# An antibody Fv against a Planctomycetota acylphosphatase

A loop tyrosine stood at the edge of this site, just ahead of a helix that began with proline, ran through a cluster of aspartates and continued to an arginine and a lysine. The target was an acylphosphatase from Planctomycetota, and the binder was an antibody Fv.

Target sequence: MVNSKLEKTAKHIIFIGRVQGIGFRFTALNIANRCQLTGLVRNLSDGSVEMIANGYPDDIDDCVRDIKESFAGYIRETRIEEITPKTEYKDFKITF

Starting design: VH: QVQLQESGGGLVQPRGSLKLSCAASGFEFEYFTMNWVRQAPGKGLEWVARIRTKRQNYATYYADSVRDRFTISRDDSQSMLYLQMNNLKTEDTGIYYCVRSLTMYIFLYWGQGTTLTVSS VL: DIQLTQSPSSLAVSAGEKVTMNCKSSQNLYDDVLGENLLAWYRQKPGQSPKLLIYWGSTRHSGVPDRFTGSGSGTDFTLTISSVQAEDLAVYYCKQSRNLPTFGGGTKLEIK

The predicted pose of the binder on its target:
Amino acid sequence: MVNSKLEKTAKHIIFIGRVQGIGFRFTALNIANRCQLTGLVRNLSDGSVEMIANGYPDDIDDCVRDIKESFAGYIRETRIEEITPKTEYKDFKITF
Amino acid sequence: QVQLQESGGGLVQPRGSLKLSCAASGFEFEYFTMNWVRQAPGKGLEWVARIRTKRQNYATYYADSVRDRFTISRDDSQSMLYLQMNNLKTEDTGIYYCVRSLTMYIFLYWGQGTTLTVSS
Amino acid sequence: DIQLTQSPSSLAVSAGEKVTMNCKSSQNLYDDVLGENLLAWYRQKPGQSPKLLIYWGSTRHSGVPDRFTGSGSGTDFTLTISSVQAEDLAVYYCKQSRNLPTFGGGTKLEIK
Repeated sequence: MVNSKLEKTAKHIIFIGRVQGIGFRFTALNIANRCQLTGLVRNLSDGSVEMIANGYPDDIDDCVRDIKESFAGYIRETRIEEITPKTEYKDFKITF
Repeated sequence: QVQLQESGGGLVQPRGSLKLSCAASGFEFEYFTMNWVRQAPGKGLEWVARIRTKRQNYATYYADSVRDRFTISRDDSQSMLYLQMNNLKTEDTGIYYCVRSLTMYIFLYWGQGTTLTVSS
Repeated sequence: DIQLTQSPSSLAVSAGEKVTMNCKSSQNLYDDVLGENLLAWYRQKPGQSPKLLIYWGSTRHSGVPDRFTGSGSGTDFTLTISSVQAEDLAVYYCKQSRNLPTFGGGTKLEIK
């Protein structure tokens, strides 16, 4: 039996590079909302940016591609891991 | 459960037209990229067309072999996928599968197929 | 278009034997945005629709037995069945999604 919750997924994403202090999180928030995702984006103490994105697979992939396109030349490395969907996220927020 | 049920196949003469349908159920159809894939008798698989979702403005893509002859479309309110096929050729003969992607890069669910025969 | 060449075109083995089949792409299939090789493997049993086995070169789809292993990267990919079973009688196709999708010609596996 397959239902709509089984069709959504979640990804944990780390953006590495010159990604803090350049409007990254605000842009990521706008892109994630346009892609109808829930989750969070936040700065990490090592200078990277963490994103948790929940939603339909195509939407998550589009979001990652749009973020990387918007910040071409600033992102040195992106690490992406599939994780268990988090239903507790009701929207997409910048967190601290 | 995800179900994809194609219909509308049949026997058509060259340069004729036919419209295939695919009824989808068991998932939120409007949020998934859909494809048509075909298979000529005794041959391999050939991707035919793709249509993205409303968020992507229903963008469409076609294999060169069918460009300008085939039109893919969808009706999200009825969970239906369509393939309008015009100016048919004998090489269009085959089984046509309705395919739901997991992402646009990964085909996940396939229907049973409907058979098109283009013959004089 | 990106061409995929599968080899061998057919083979026959006894149950329990190891099978290796290859898929070679005319272009590199690694997508550095997603960090994945955009190559998938499908199995089509006689009279049935294709089913997904492996995506991103080496990731097994849910429910696919451990005996199926995808490996390789870039332009050269391999599907291995470690101990073939009778139900593995099928044609196996690779497919790329780096550009508009194309399939390999298939490898037909028969069980003696």

All structures and binding outcomes here came from computation, and none was measured. Binder residues carry H: or L: for the heavy or light chain, and target residues have no prefix. Numbering is sequential along each chain. Each mutant was built from the best design so far and compared with it.

## The acidic helix and the Y56 loop

H:Q56E changed a CDR-H2 glutamine that hydrogen-bonded to D62. Computed binding went down, and the model could not place the mutant reliably. The swap probably replaced a hydrogen-bond donor with a charge that the aspartates repelled.

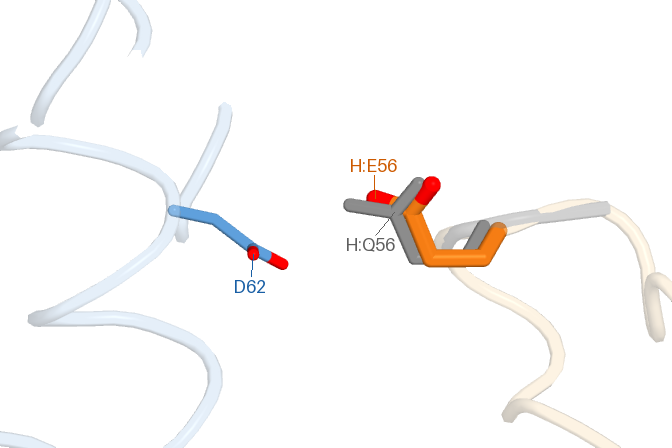
H:Q56E beside D62, with the old side chain in gray, the new one in orange and target residues in blue. Here and below, any dashes link polar atoms that lie close in one sampled model; the text counts only contacts that most of the models share.

H:Y31H altered a CDR-H1 tyrosine that lay against Y56. The mutant ranked higher and became the best design so far. Histidine still packed on Y56, and L:V33 gained a contact with V64. A smaller ring may have let the Fv settle differently while keeping the aromatic pairing.

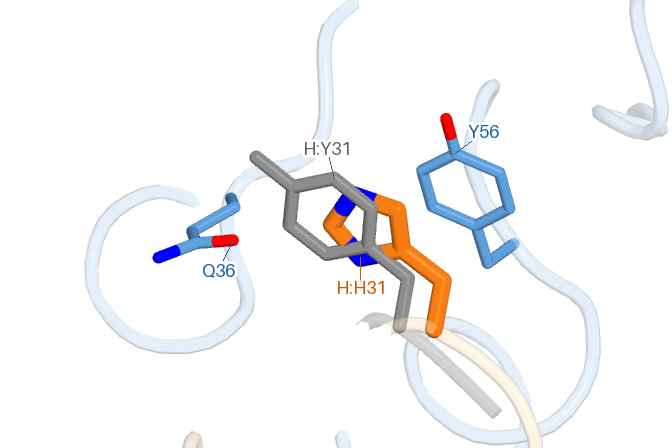
H:Y31H with target residues Q36 and Y56.

H:G26L/H:L102R replaced a CDR-H1 glycine that grazed E7 and a CDR-H3 leucine that just reached P57. The prediction was essentially unchanged, and neither swap was kept. H:R102 formed a salt bridge with E82, but H:L26 found no lasting partner and L:V33 lost V64. Gains and losses may have cancelled, though the two swaps could not be judged separately.

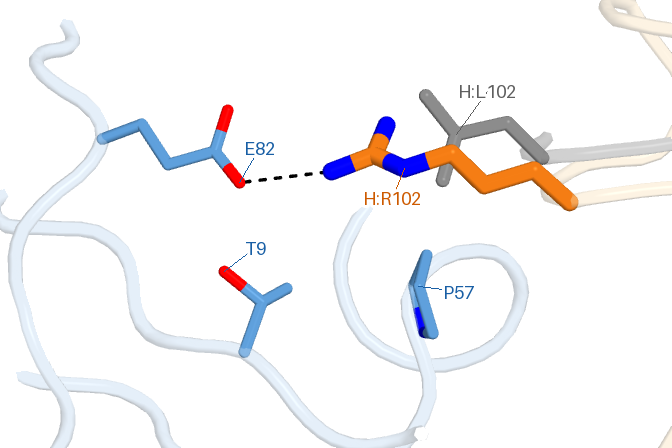
H:L102R with T9, P57 and E82.

H:T103V changed a CDR-H3 threonine that rested on P57. It was predicted to be severely damaging and gave no trustworthy complex. Valine is nearly the same shape, so the packing contact did not explain the loss. The hydroxyl may have supported the loop or suited the polar surroundings.

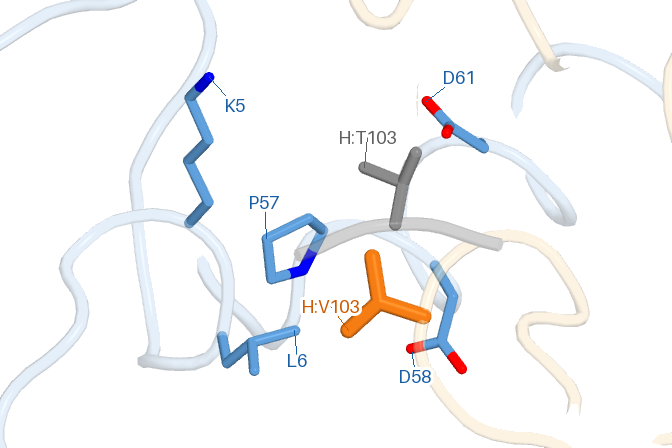
H:T103V among K5, L6, P57, D58 and D61.

H:R55W replaced the CDR-H2 arginine that formed salt bridges with D59 and D62 and packed against C35. This mutant came out far behind in the prediction, with its placement uncertain. Tryptophan probably left the aspartates without their countercharge while adding awkward bulk.

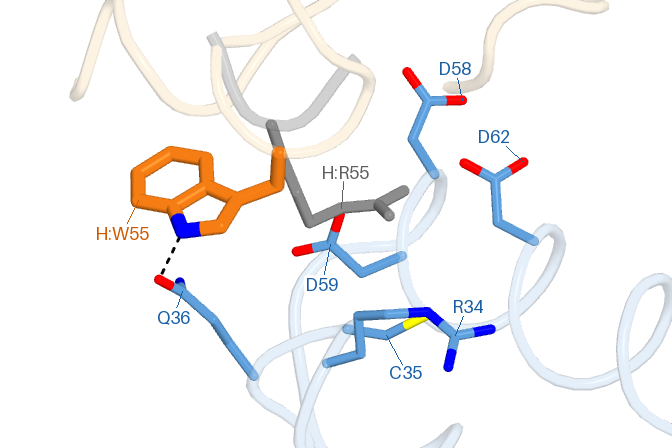
H:R55W with R34, C35, Q36, D58, D59 and D62.

H:F32N altered the CDR-H1 phenylalanine that packed on E7 and Y56. Computed binding fell sharply, and no dependable arrangement emerged. A short polar amide presumably could not supply the ring's broad packing surface.

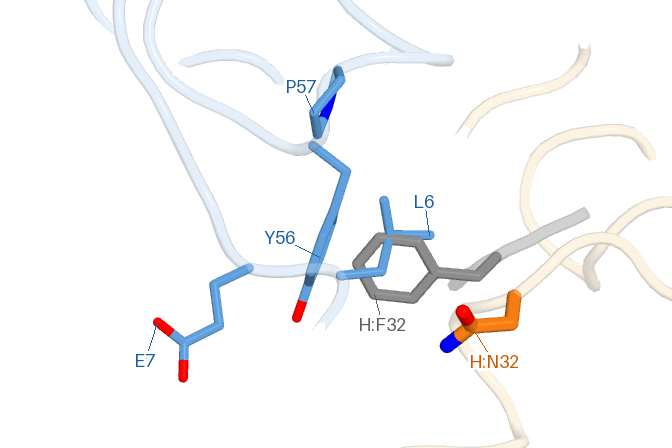
H:F32N near L6, E7, Y56 and P57.

H:R55G removed the arginine side chain that paired with D59 and D62. The mutant ranked lower and also lacked a credible binding geometry. Since both a large and a minimal replacement fared worse, the lost charge was the likely common cause, with tryptophan's bulk perhaps an added cost.

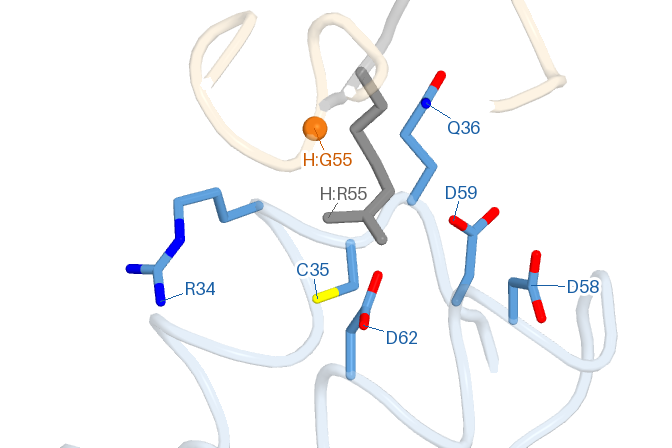
H:R55G with R34, C35, Q36, D58, D59 and D62.

H:H31K exchanged the histidine on Y56 for lysine. It was predicted to bind much worse, and the model did not settle on a complex. Tyrosine and histidine had both packed here, suggesting that Y56 suited a flat ring better than a flexible, charged chain.

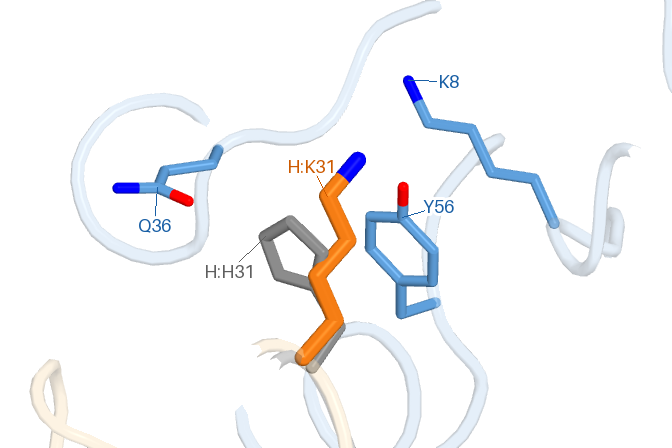
H:H31K overlaid on the earlier design's pose, with K8, Q36 and Y56.

## The strands and the basic stretch of the helix

H:L102Y changed the leucine that made only slight contact with P57. Computed binding went up, and the swap was carried forward. Tyrosine packed on P57 and hydrogen-bonded to the strand residue E82, while H:E28 gained packing against E7. Aromatic rings sit well on proline, and tyrosine probably helped by serving both P57 and E82, where leucine and arginine had each reached only one.

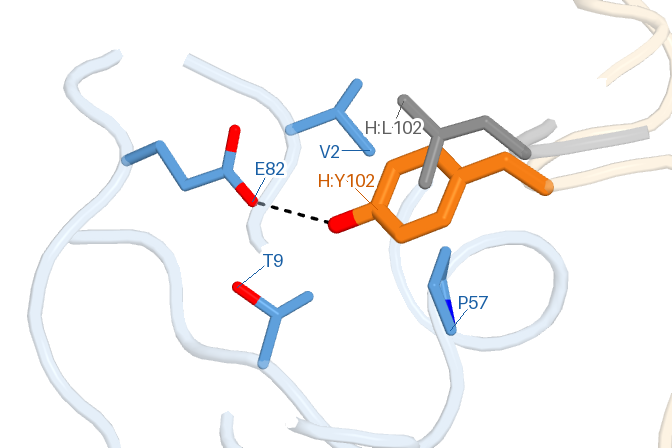
H:L102Y with V2, T9, P57 and E82.

H:M104Q/L:G35L replaced a CDR-H3 methionine whose backbone hydrogen-bonded to D58 and a CDR-L1 glycine with no stable target contact. The pair was predicted to be advantageous, and both swaps joined the best design so far. H:Q104 kept the backbone bond, and L:L35 packed on the strand residues T78 and I80. That new nonpolar contact was a plausible contributor, as was a polar glutamine beside D58, but neither swap was tested alone.

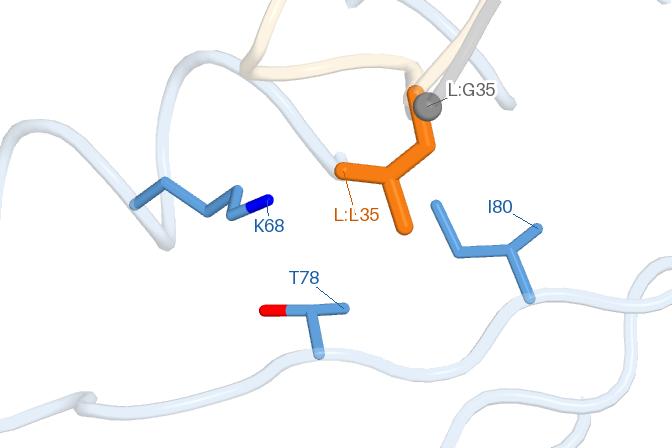
L:G35L with K68, T78 and I80.

L:V33H altered a CDR-L1 valine that packed on V64, R65 and K68 and bonded to K68 through its backbone. The mutant ranked about level and was set aside. Histidine kept the R65 and K68 contacts and traded V64 for E69, while H:Y102 lost a contact with V2. The backbone bond did not require valine, which may explain the tolerance.

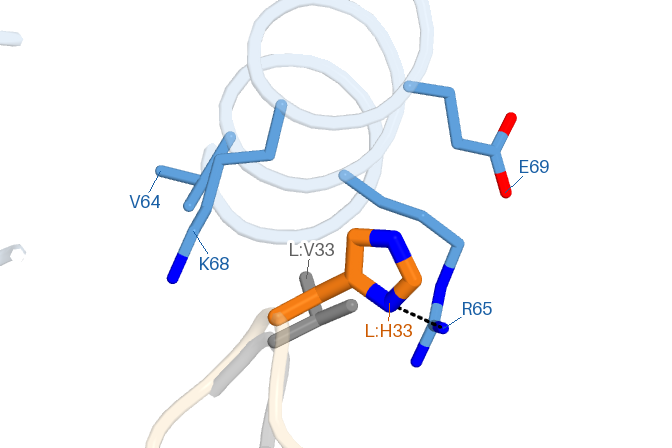
L:V33H with V64, R65, K68 and E69.

## The N-terminal segment and the helix face

L:Y55W changed a framework tyrosine that packed on M1 and V2 and hydrogen-bonded to their backbone. It was predicted to be tolerated, without a gain, and was not retained. Tryptophan made no persistent target contact, and H:Y102 again lost V2. These contacts with a possibly mobile terminus seemed to contribute little.

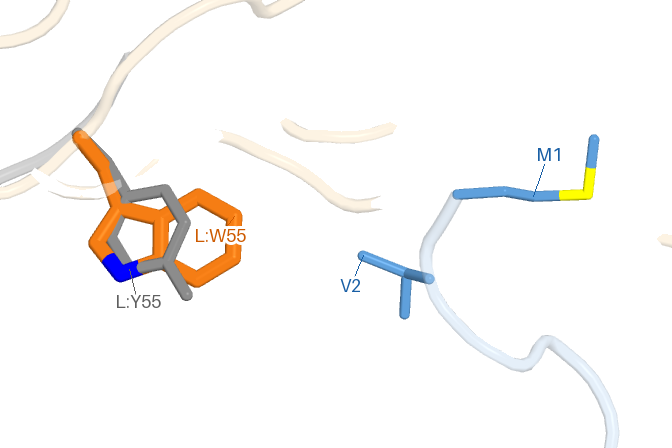
L:Y55W beside M1 and V2.

H:T33R replaced the CDR-H1 threonine that hydrogen-bonded to D58. The mutant ranked far lower, and its docking was unreliable. Although the charge complemented the aspartates, arginine was probably too long for a position where a short hydroxyl already reached D58.

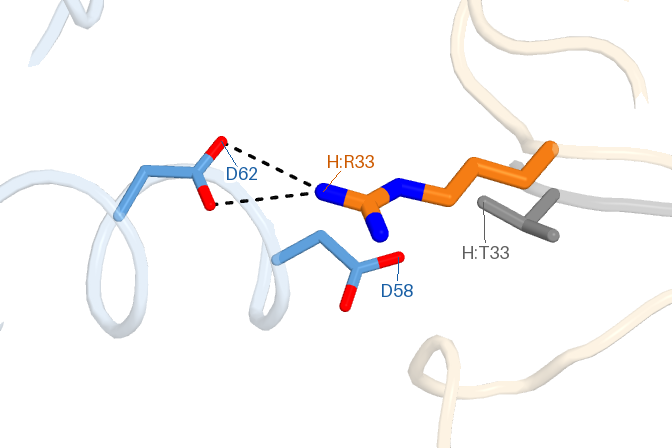
H:T33R with D58 and D62.

L:L38F changed a CDR-L1 leucine that had no regular contact with the target. It came out ahead in the prediction and became the best design so far. Phenylalanine only brushed R65, too little to account clearly for the gain. It may have steadied the neighboring binder loops.

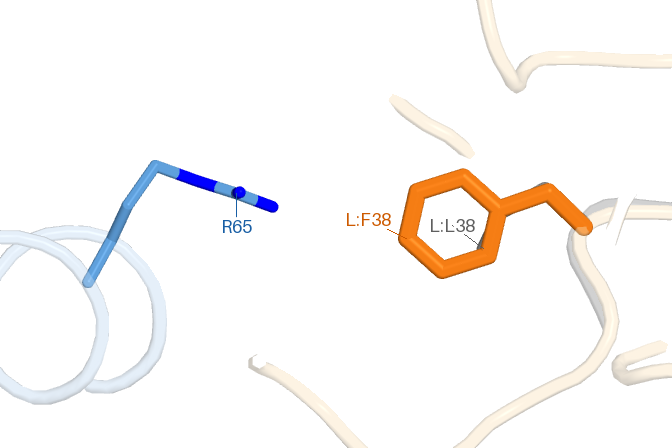
L:L38F near R65.

H:T33S shortened the threonine that bonded to D58. Computed binding held about steady, and threonine stayed. Serine made the same hydrogen bond. Together with the arginine result, this suggested that a small hydroxyl side chain mattered and the methyl group was dispensable.

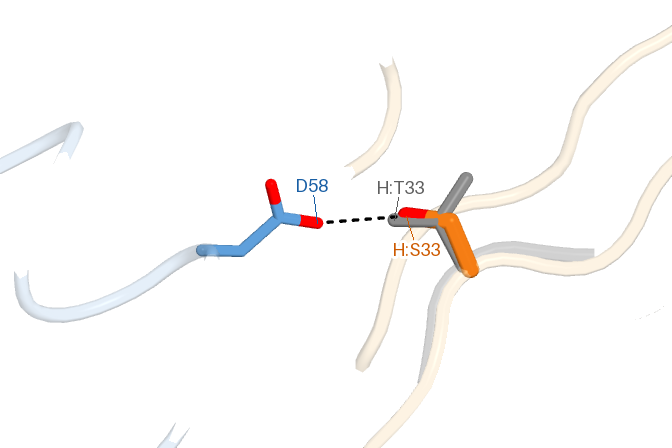
H:T33S beside D58.

## The periphery around E7 and V2

H:F27Y added a hydroxyl to a CDR-H1 phenylalanine that skimmed E7. The swap was predicted to be neutral and was not adopted. Tyrosine touched E7 just as lightly, and H:F32 picked up P57. The hydroxyl apparently found no useful partner on the target.

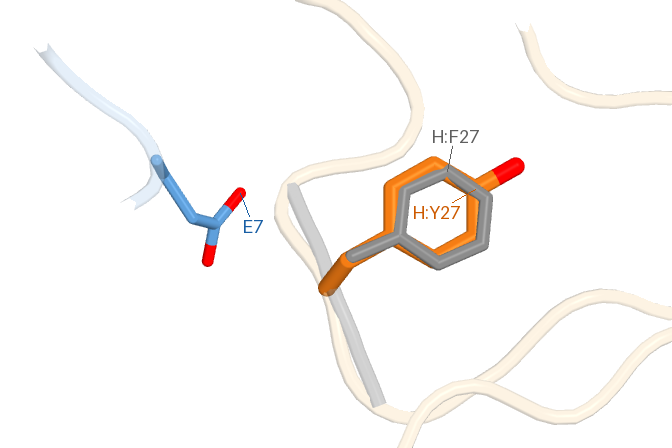
H:F27Y near E7.

H:Y109E replaced a CDR-H3 tyrosine that had no consistent target contact. The ranking hardly moved, so tyrosine remained. Glutamate also stayed clear of the target, while L:Y55 gained a hydrogen bond to the V2 backbone. The position probably lay too far out for its charge to matter.

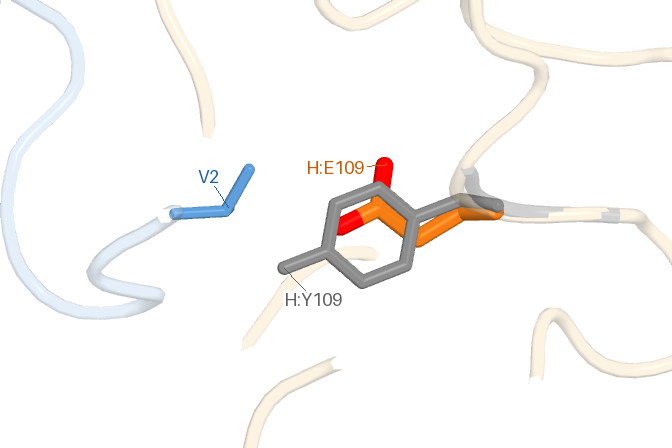
H:Y109E with target residue V2.

## The assembled interface

The best design overall carried H:Y31H/H:L102Y/H:M104Q/L:G35L/L:L38F. It was predicted to bind far better than the starting design, and its interface was modelled with confidence.

Final design: VH: QVQLQESGGGLVQPRGSLKLSCAASGFEFEHFTMNWVRQAPGKGLEWVARIRTKRQNYATYYADSVRDRFTISRDDSQSMLYLQMNNLKTEDTGIYYCVRSYTQYIFLYWGQGTTLTVSS VL: DIQLTQSPSSLAVSAGEKVTMNCKSSQNLYDDVLLENFLAWYRQKPGQSPKLLIYWGSTRHSGVPDRFTGSGSGTDFTLTISSVQAEDLAVYYCKQSRNLPTFGGGTKLEIK

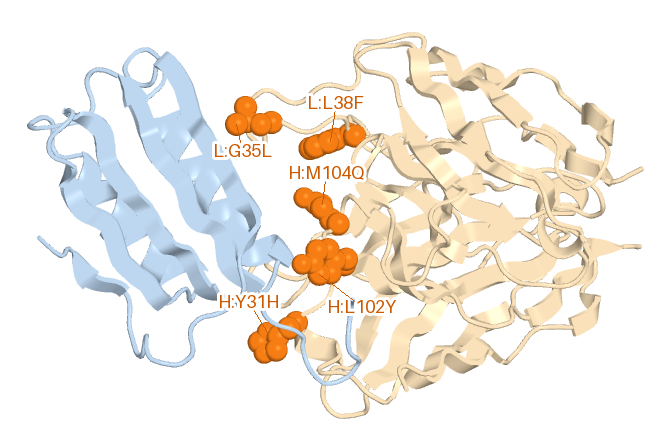
The whole final complex, with the target in pale blue, the binder in pale orange and side chains that differ from the start as orange spheres.

## What this target wanted from a binder

At D58, D59 and D62, the predictions favored positive charges and hydrogen-bond donors of the right length. That meant arginine at H:55, glutamine over glutamate at H:56, and threonine or serine at H:33. H:R52, never varied, also formed salt bridges with D58 and D62.

Around Y56 and P57, they favored rings: histidine at H:31, phenylalanine at H:32, and tyrosine at H:102, which also reached E82. Threonine at H:103 was strongly preferred to valine.

Farther along the helix, the modelled interface used H:Y105 and L:D31 against R65, backbone bonds from L:D32 and L:V33 to K68, and L:L34 against D61 and V64. Of these, only L:33 was varied, and it accepted histidine. The predictions also favored phenylalanine at L:38, and leucine at L:35, against T78 and I80, in combination with glutamine at H:104.

The changes to avoid, by these predictions, were adding an acid beside D62, removing the H:55 arginine, putting arginine at H:33, replacing the rings at H:31 and H:32 with non-aromatic polar side chains, and losing the H:103 hydroxyl. The swaps tried at H:27, H:109 and L:55 left computed binding about where it was.